# Minibinder mutations against a polymerase nucleotidyl transferase domain-containing protein

The target is a polymerase nucleotidyl transferase domain-containing protein from the TACK group.

Target sequence: MVENWRRYVIKIYDAAKSILPDACVYVFGSVVMGEATGGSDVDILVVSKSMPRNGLERMRVRIEIEKAANLPLHHPFEFHLVNEEEAKWYFERVSELQDVSSIVKSSNQ

Starting binder sequence: PNFEGISESAKSKIAEMFSIVGKMYADYVEPGAKLSKKEIDKLFNQLNDIVNEVEDDHDFLSLMPVFGIDYKGFLYFVAKLENQ

Predicted complex (target, then binder):
């Protein structure tokens, strides 16, 4: 799953958009930097103006995305669900965020 | 800043959360008659009201590790129980 993360990230993107229509989805961490091993997590950032502030409701959203993307119970994806204000922290501190929409466009060509 | 008062309130909220989760978990693991979806939703909403009450309470959230509680993991577990 880590080696083929691009295929699954497209499913995660579609799932996130179905639940949060304004969602922007990014991949970051060792997988984007080419440093991933088979045991690495794949970091997914989901940004939405409609993201609940309540932590329990966010976990509900995470589960809905996991179900809609048909992810197995034990998957390597680490979800970071944030609103736009919280996303600023990631944009300021993470050196490489890959926009999944560009991956989706490349796969359709 | 009243650490002692916050600590007693945190204990009460933790106990209430575990009582609610215990009912949901017992339903998940028990054979026989189960709680309806409506009853599970009611328990989830009760817990959610507590979460809203404490979500921005920095003193409450800083006390979770003192009680040995992984709060994010706890919330994920509850959401999994609600979602079957």
């Amino acid at each position: 799953m880590v080696e083929n993360w691009r295929r699954y990230v497209i499913k995660i993107y579609d799932a996130a958009k179905s639940i949060l229509p304004d969602a922007c989805v990014y991949v970051f961490g060792s997988v984007v930097m080419g440093e991933a091993t088979g045991g690495s997590d794949v970091d997914i950032l989901v940004v939405s103006k409609s993201m609940p502030r309540n932590g329990l409701e966010r976990m509900r959203v995470r589960i809905e995305i996991e179900k809609a993307a048909n992810l197995p119970l034990h998957h390597p994806f680490e979800f970071h669900l944030v609103n736009e204000e919280e996303a600023k922290w990631y944009f300021e501190r993470v050196s490489e965020l890959q926009d999944v929409s560009s991956i989706v466009k490349s796969s359709n060509q | 800043p009243n650490f002692e008062g916050i600590s007693e309130s945190a204990k009460s909220k933790i106990a209430e959360m575990f009582s609610i989760v215990g009912k949901m978990y017992a339903d998940y693991v028990e054979p026989g008659a189960k709680l309806s979806k409506k009853e599970i939703d009611k328990l989830f909403n009760q817990l959610n009201d507590i979460v809203n009450e404490v979500e921005d309470d920095h003193d409450f959230l800083s006390l979770m590790p003192v009680f040995g509680i992984d709060y994010k993991g706890f919330l994920y577990f509850v959401a999994k129980l609600e979602n079957q």

None of these binders has been made or tested, so every structure and outcome is a computed prediction.

## Tyr76Asp

Problem: After Tyr76Asp, how well does the starting binder bind?

Solution: Probably far less well. In binder helix 4, Tyr76 lies against target Met59, Arg62 and Ile63 and hydrogen-bonds to target Glu66. The mutant has no reliable modelled pose, but aspartate likely gives up that packing and brings a negative charge near Glu66. The starting design remains the baseline.

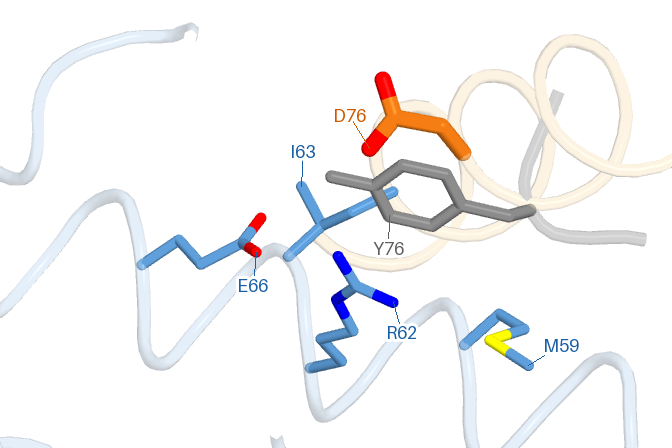
Tyr76Asp is laid onto the earlier pose, with the old side chain gray, the new one orange, and target Met59, Arg62, Ile63 and Glu66 blue. Dashes in these pictures mark polar contacts in a single prediction; the discussion ignores those that don't recur across predictions.

## Ala79Ser

Problem: Does Ala79Ser make this a better or a worse binder?

Solution: A far worse one, by prediction. Binder Ala79, also in helix 4, rests against target Met59, and the serine design cannot be placed with confidence. A hydroxyl may be costly to bury beside that nonpolar side chain. Alanine stays.

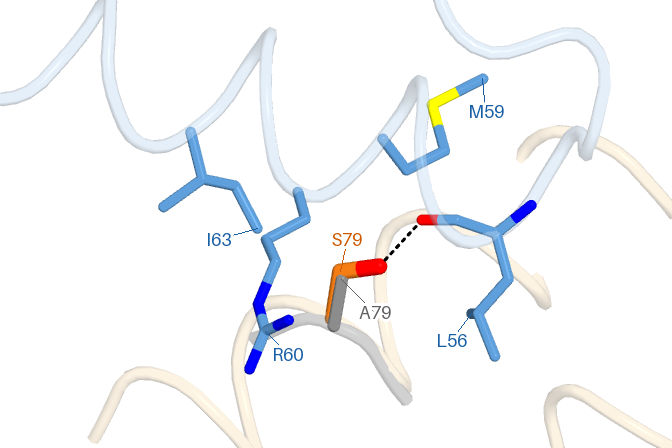
Ala79Ser is shown with target Leu56, Met59, Arg60 and Ile63.

## Val51Tyr

Problem: True or false: with Val51Tyr, the binder no longer binds as well as the baseline.

Solution: True, it is predicted to bind far less well. Val51, in binder helix 2, fits against target Asn54 and Leu56. With tyrosine the pose becomes uncertain, perhaps because the ring overfills a space suited to valine. The mutation is dropped.

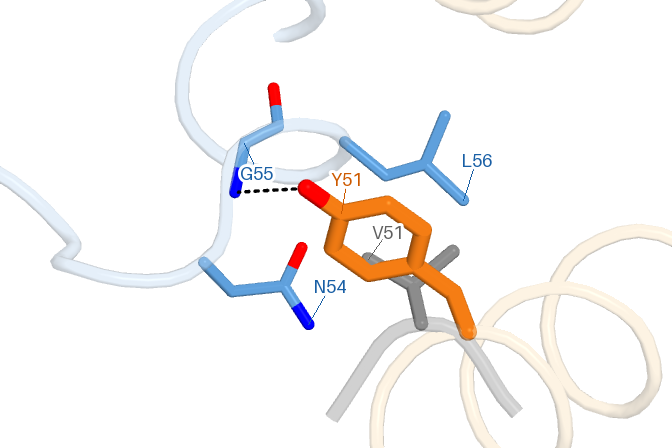
Val51Tyr is shown with target Asn54, Gly55 and Leu56.

## Leu75Tyr

Problem: Is the Leu75Tyr design worse at binding than the baseline?

Solution: Yes, far worse in the prediction. Leu75, in binder helix 4, covers target Gly55 and Leu56. Glycine lets a partner come close to the backbone, so a bulky tyrosine may hold the helices apart, though no dependable pose confirms this. Leucine stays.

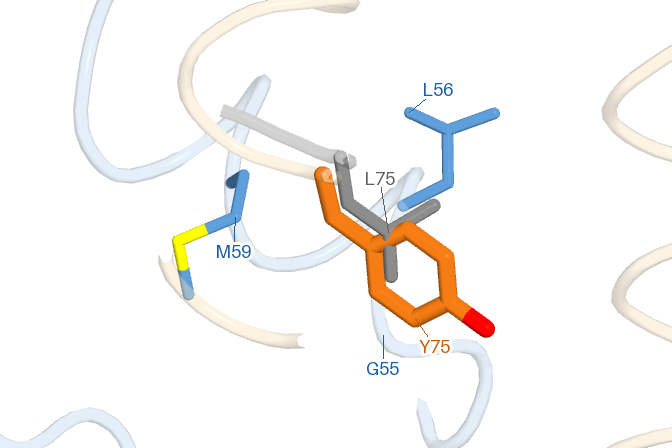
Leu75Tyr is shown with target Gly55, Leu56 and Met59.

## Phe44Ser

Problem: How well does the binder bind after Phe44Ser?

Solution: Probably better than before. Phe44, in binder helix 2, leans on target Leu56 and Arg60, whereas serine only grazes Arg60. Binder Leu47 loses its contact with target Leu56, but binder Asn48 gains a hydrogen bond to target Arg60. Removing the ring may free the arginine to reach this polar partner. This design becomes the baseline.

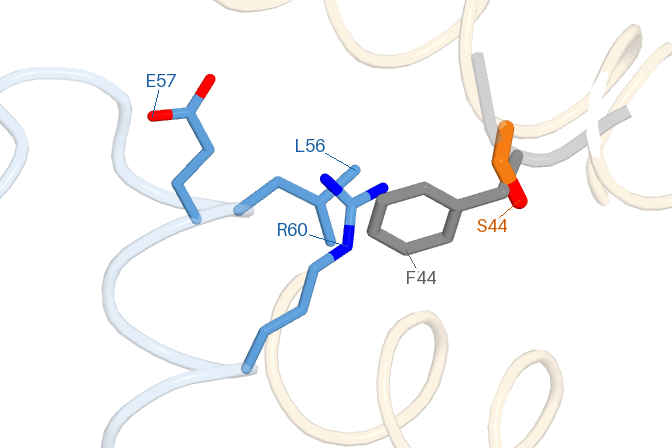
Phe44Ser is shown with target Leu56, Glu57 and Arg60.

## Asn48Lys+Lys80Glu

Problem: Would you judge the binder better or worse with Asn48Lys+Lys80Glu?

Solution: It is predicted to be much worse. Asn48, in binder helix 2, hydrogen-bonds to target Asn54, Glu57 and Arg60, while Lys80, in binder helix 4, lies along target Ile63. The mutant finds no convincing pose. Either disrupted hydrogen bonds or lost packing could be responsible, and neither mutation is kept.

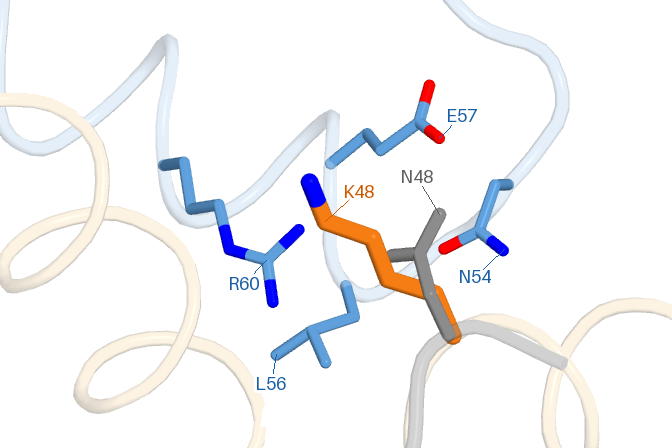
Asn48Lys is laid onto the earlier pose beside target Asn54, Leu56, Glu57 and Arg60.

## Leu75Pro

Problem: True or false: Leu75Pro leaves the binder binding less well than the baseline.

Solution: True, and the predicted loss is large. Binder Leu75 packs against target Gly55 and Leu56, and the proline design has no trustworthy placement. Proline has less reach and lacks a backbone amide hydrogen, so it probably both weakens that packing and distorts helix 4. The baseline stands.

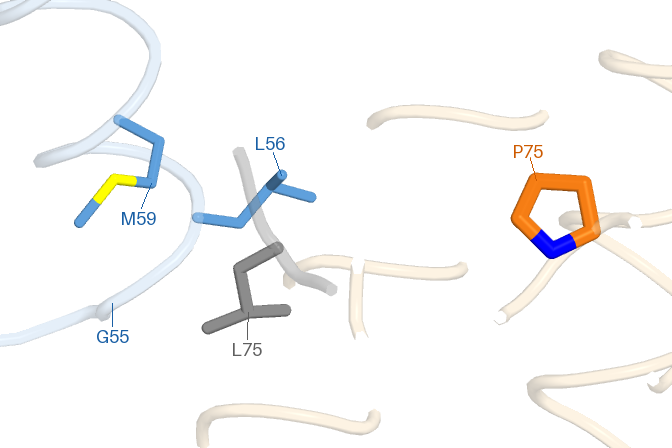
Leu75Pro is laid onto the earlier pose beside target Gly55, Leu56 and Met59.

## Ser44Glu

Problem: Does the Ser44Glu design bind worse than the baseline?

Solution: No, their predicted binding is comparable. Like serine, glutamate at binder position 44 only brushes target Arg60, forming no salt bridge despite the opposite charges. Binder Leu47 and Asn83 gain contacts with target Leu56 and Ile63, respectively, without a clear benefit. Serine stays.

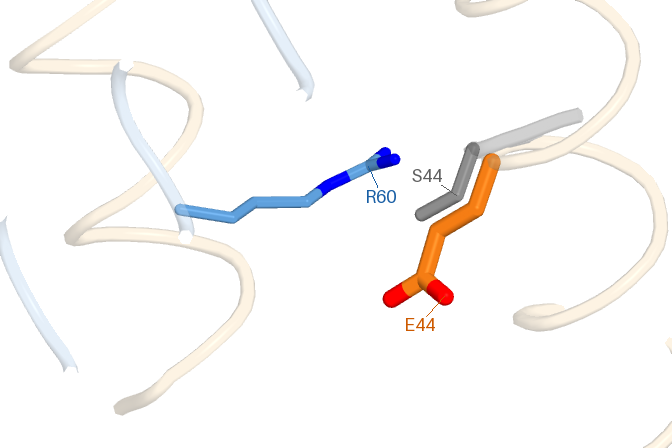
Ser44Glu is shown with target Arg60.

## Asn48Ile+Lys72Phe

Problem: After Asn48Ile+Lys72Phe, how well does this binder bind?

Solution: Probably far less well. Lys72, in binder helix 4, has only a glancing contact with target Met59, while binder Asn48 makes hydrogen bonds to target Glu57 and Arg60 that an isoleucine side chain cannot. Losing them is a plausible cause, but the new pose is uncertain and the phenylalanine may contribute. Both mutations are dropped.

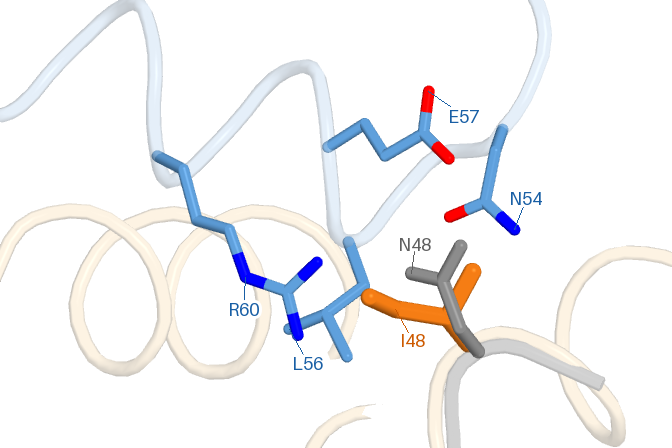
Asn48Ile is laid onto the earlier pose beside target Asn54, Leu56, Glu57 and Arg60.

## Val51Tyr on the Ser44 baseline

Problem: With binder Ser44 in place, does Val51Tyr give a better or a worse binder?

Solution: A far worse one again, as modelled. Binder Val51 still sits against target Asn54 and Leu56, and tyrosine again leaves the placement unresolved. Removing the ring at binder position 44 apparently makes no room for one here. Valine stays.

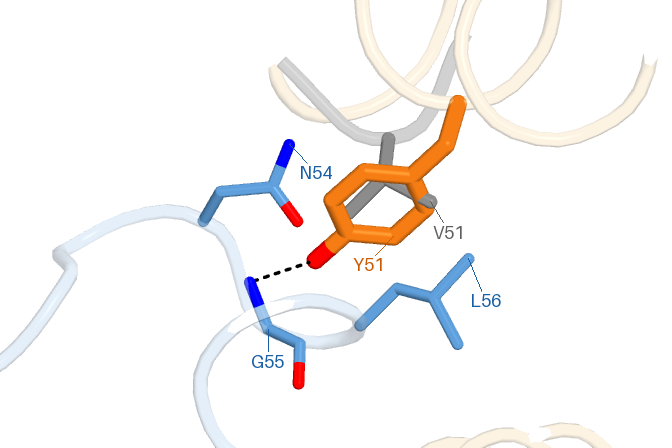
Val51Tyr is shown with target Asn54, Gly55 and Leu56.

## Ile14Phe

Problem: True or false: with Ile14Phe, binding falls short of the baseline.

Solution: False; it is predicted to improve. Position 14 lies in binder helix 1, where neither side chain makes lasting contact with the target, so the contacts do not explain the gain. Phenylalanine might improve the binder's own packing. This design becomes the baseline.

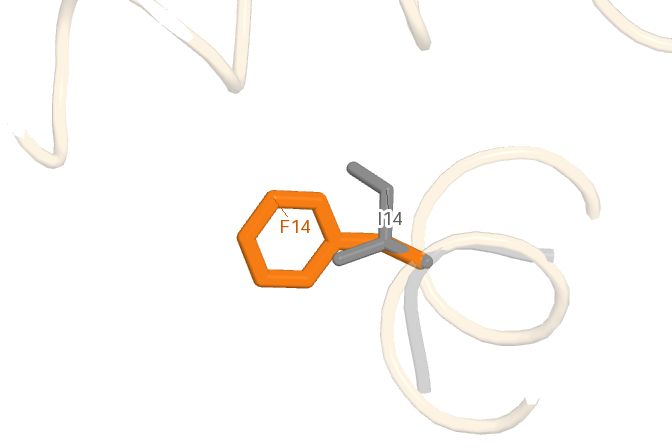
Ile14Phe is shown with no target residue near enough to draw.

## Ile40Lys+Glu55Leu

Problem: Is the Ile40Lys+Glu55Leu design a worse binder than the baseline?

Solution: No, it is expected to be better. Position 40, in binder helix 2, has no stable target contact before or after. In a binder loop, Glu55 hydrogen-bonds to the backbone of target Asn54 and Gly55, whereas leucine rests on target Arg53, perhaps along its nonpolar stem. Binder Leu47 regains target Leu56, and target Asn54 gains a hydrogen bond from binder Asn48 and packing from binder Asn52. Neither mutation is tried alone, so both share the credit and enter the baseline.

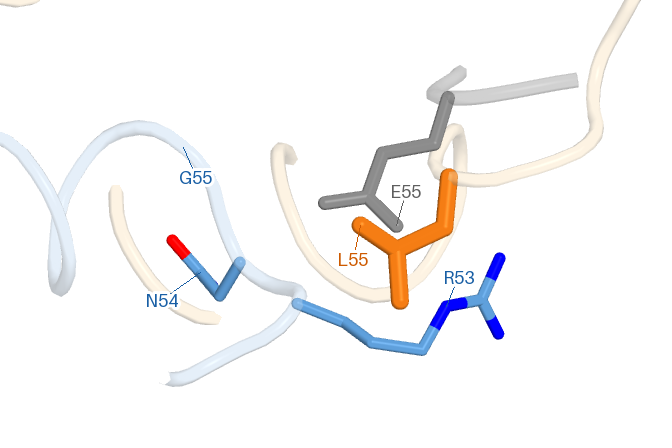
Glu55Leu is shown with target Arg53, Asn54 and Gly55.

## Ala79Trp

Problem: How well does the binder bind once it carries Ala79Trp?

Solution: Probably much less well. Binder Ala79 now nestles against target Met59 and Arg60, and the tryptophan design yields no credible pose. Taken with the serine result, this suggests a tight space that suits a small, nonpolar side chain. Alanine stays.

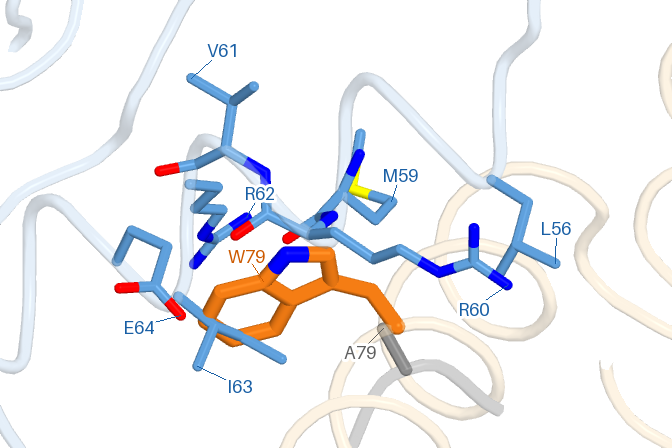
Ala79Trp is laid onto the earlier pose among target residues including Leu56, Met59, Arg60 and Ile63.

## Glu82Tyr

Problem: Does Glu82Tyr turn this into a better or a worse binder?

Solution: A far worse binder, according to the prediction. Glu82, in binder helix 4, forms a salt bridge with target Arg60. Neutral tyrosine cannot replace that charge pairing, which may explain the loss, although its own contacts are uncertain. Glutamate stays.

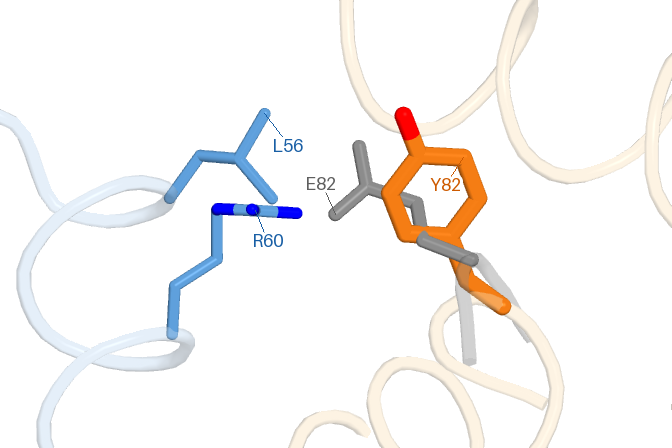
Glu82Tyr is shown with target Leu56 and Arg60.

## Ser44Glu+Leu75Ala

Problem: True or false: with Ser44Glu+Leu75Ala, the binder no longer matches the baseline.

Solution: True, its computed binding is far weaker. Binder Ser44 only skims target Arg60, while binder Leu75 covers target Gly55 and Leu56. The mutant cannot be reliably positioned. Since Ser44Glu alone makes little difference on an earlier baseline, shortening the leucine is the likelier cause. Neither mutation is kept.

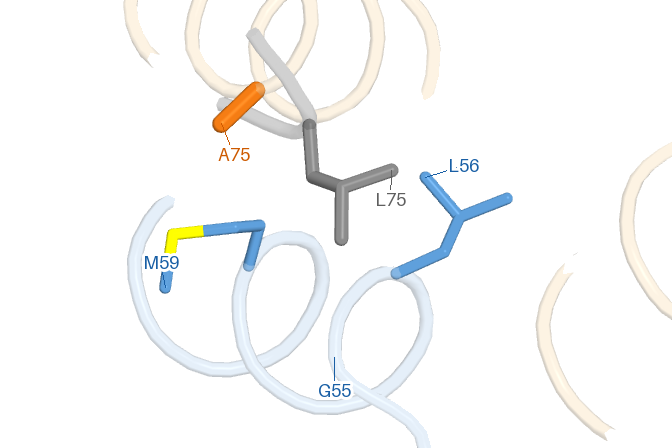
Leu75Ala is laid onto the earlier pose beside target Gly55, Leu56 and Met59.

## Val51Glu+Leu75Ala

Problem: Is the Val51Glu+Leu75Ala design worse at binding than the baseline?

Solution: Yes, it is predicted to be far worse. Binder Val51 touches target Asn54, and glutamate reaches target Leu56 as well. At binder position 75, alanine meets target Met59 instead of Gly55 and Leu56, and binder Asn52 loses its packing against target Asn54. A partly buried charge, a gap left by leucine, or both may be responsible. The baseline stands.

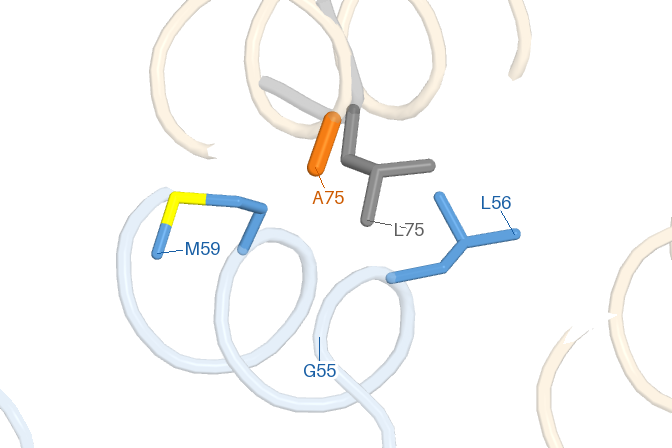
Leu75Ala is shown with target Gly55, Leu56 and Met59.

## Ile14Phe+Ile40Lys+Phe44Ser+Glu55Leu

The best design overall carries these four mutations. It is predicted to bind far better than the starting binder, and its interface is modelled with confidence.

Final binder sequence: PNFEGISESAKSKFAEMFSIVGKMYADYVEPGAKLSKKEKDKLSNQLNDIVNEVLDDHDFLSLMPVFGIDYKGFLYFVAKLENQ

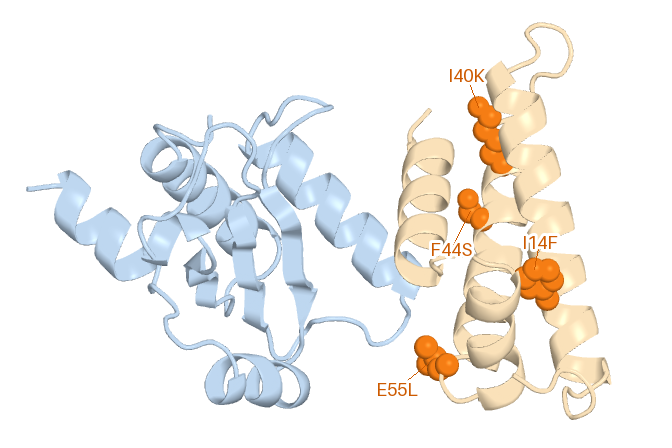
The final complex shows the target in pale blue and the binder in pale orange, with side chains that differ from the start as orange spheres.

## What this target wants from a binder

The predictions favor a close fit between binder helix 4 and the target helix that runs through Gly55 to Lys67. Binder Leu75 supplies a medium aliphatic side chain over target Gly55 and Leu56, and binder Ala79 a small nonpolar one against target Met59 and Arg60. Binder Tyr76 combines aromatic packing with a hydrogen bond to target Glu66, and binder Glu82 offers a negative charge to target Arg60.

On binder helix 2, they favor compact Val51, serine or glutamate over phenylalanine at position 44, and probably Asn48 for its hydrogen bonds to target Asn54, Glu57 and Arg60. In the binder loop, Leu55 packs against target Arg53 while Asp56 forms a salt bridge with it, though Leu55 is favored only as tested, alongside binder Lys40. Binder Phe14 appears to help from outside the interface.

The predictions argue against large rings at binder positions 51, 75 and 79, proline or probably alanine at 75, serine at 79, aspartate at 76, and trading the charge at 82 for tyrosine.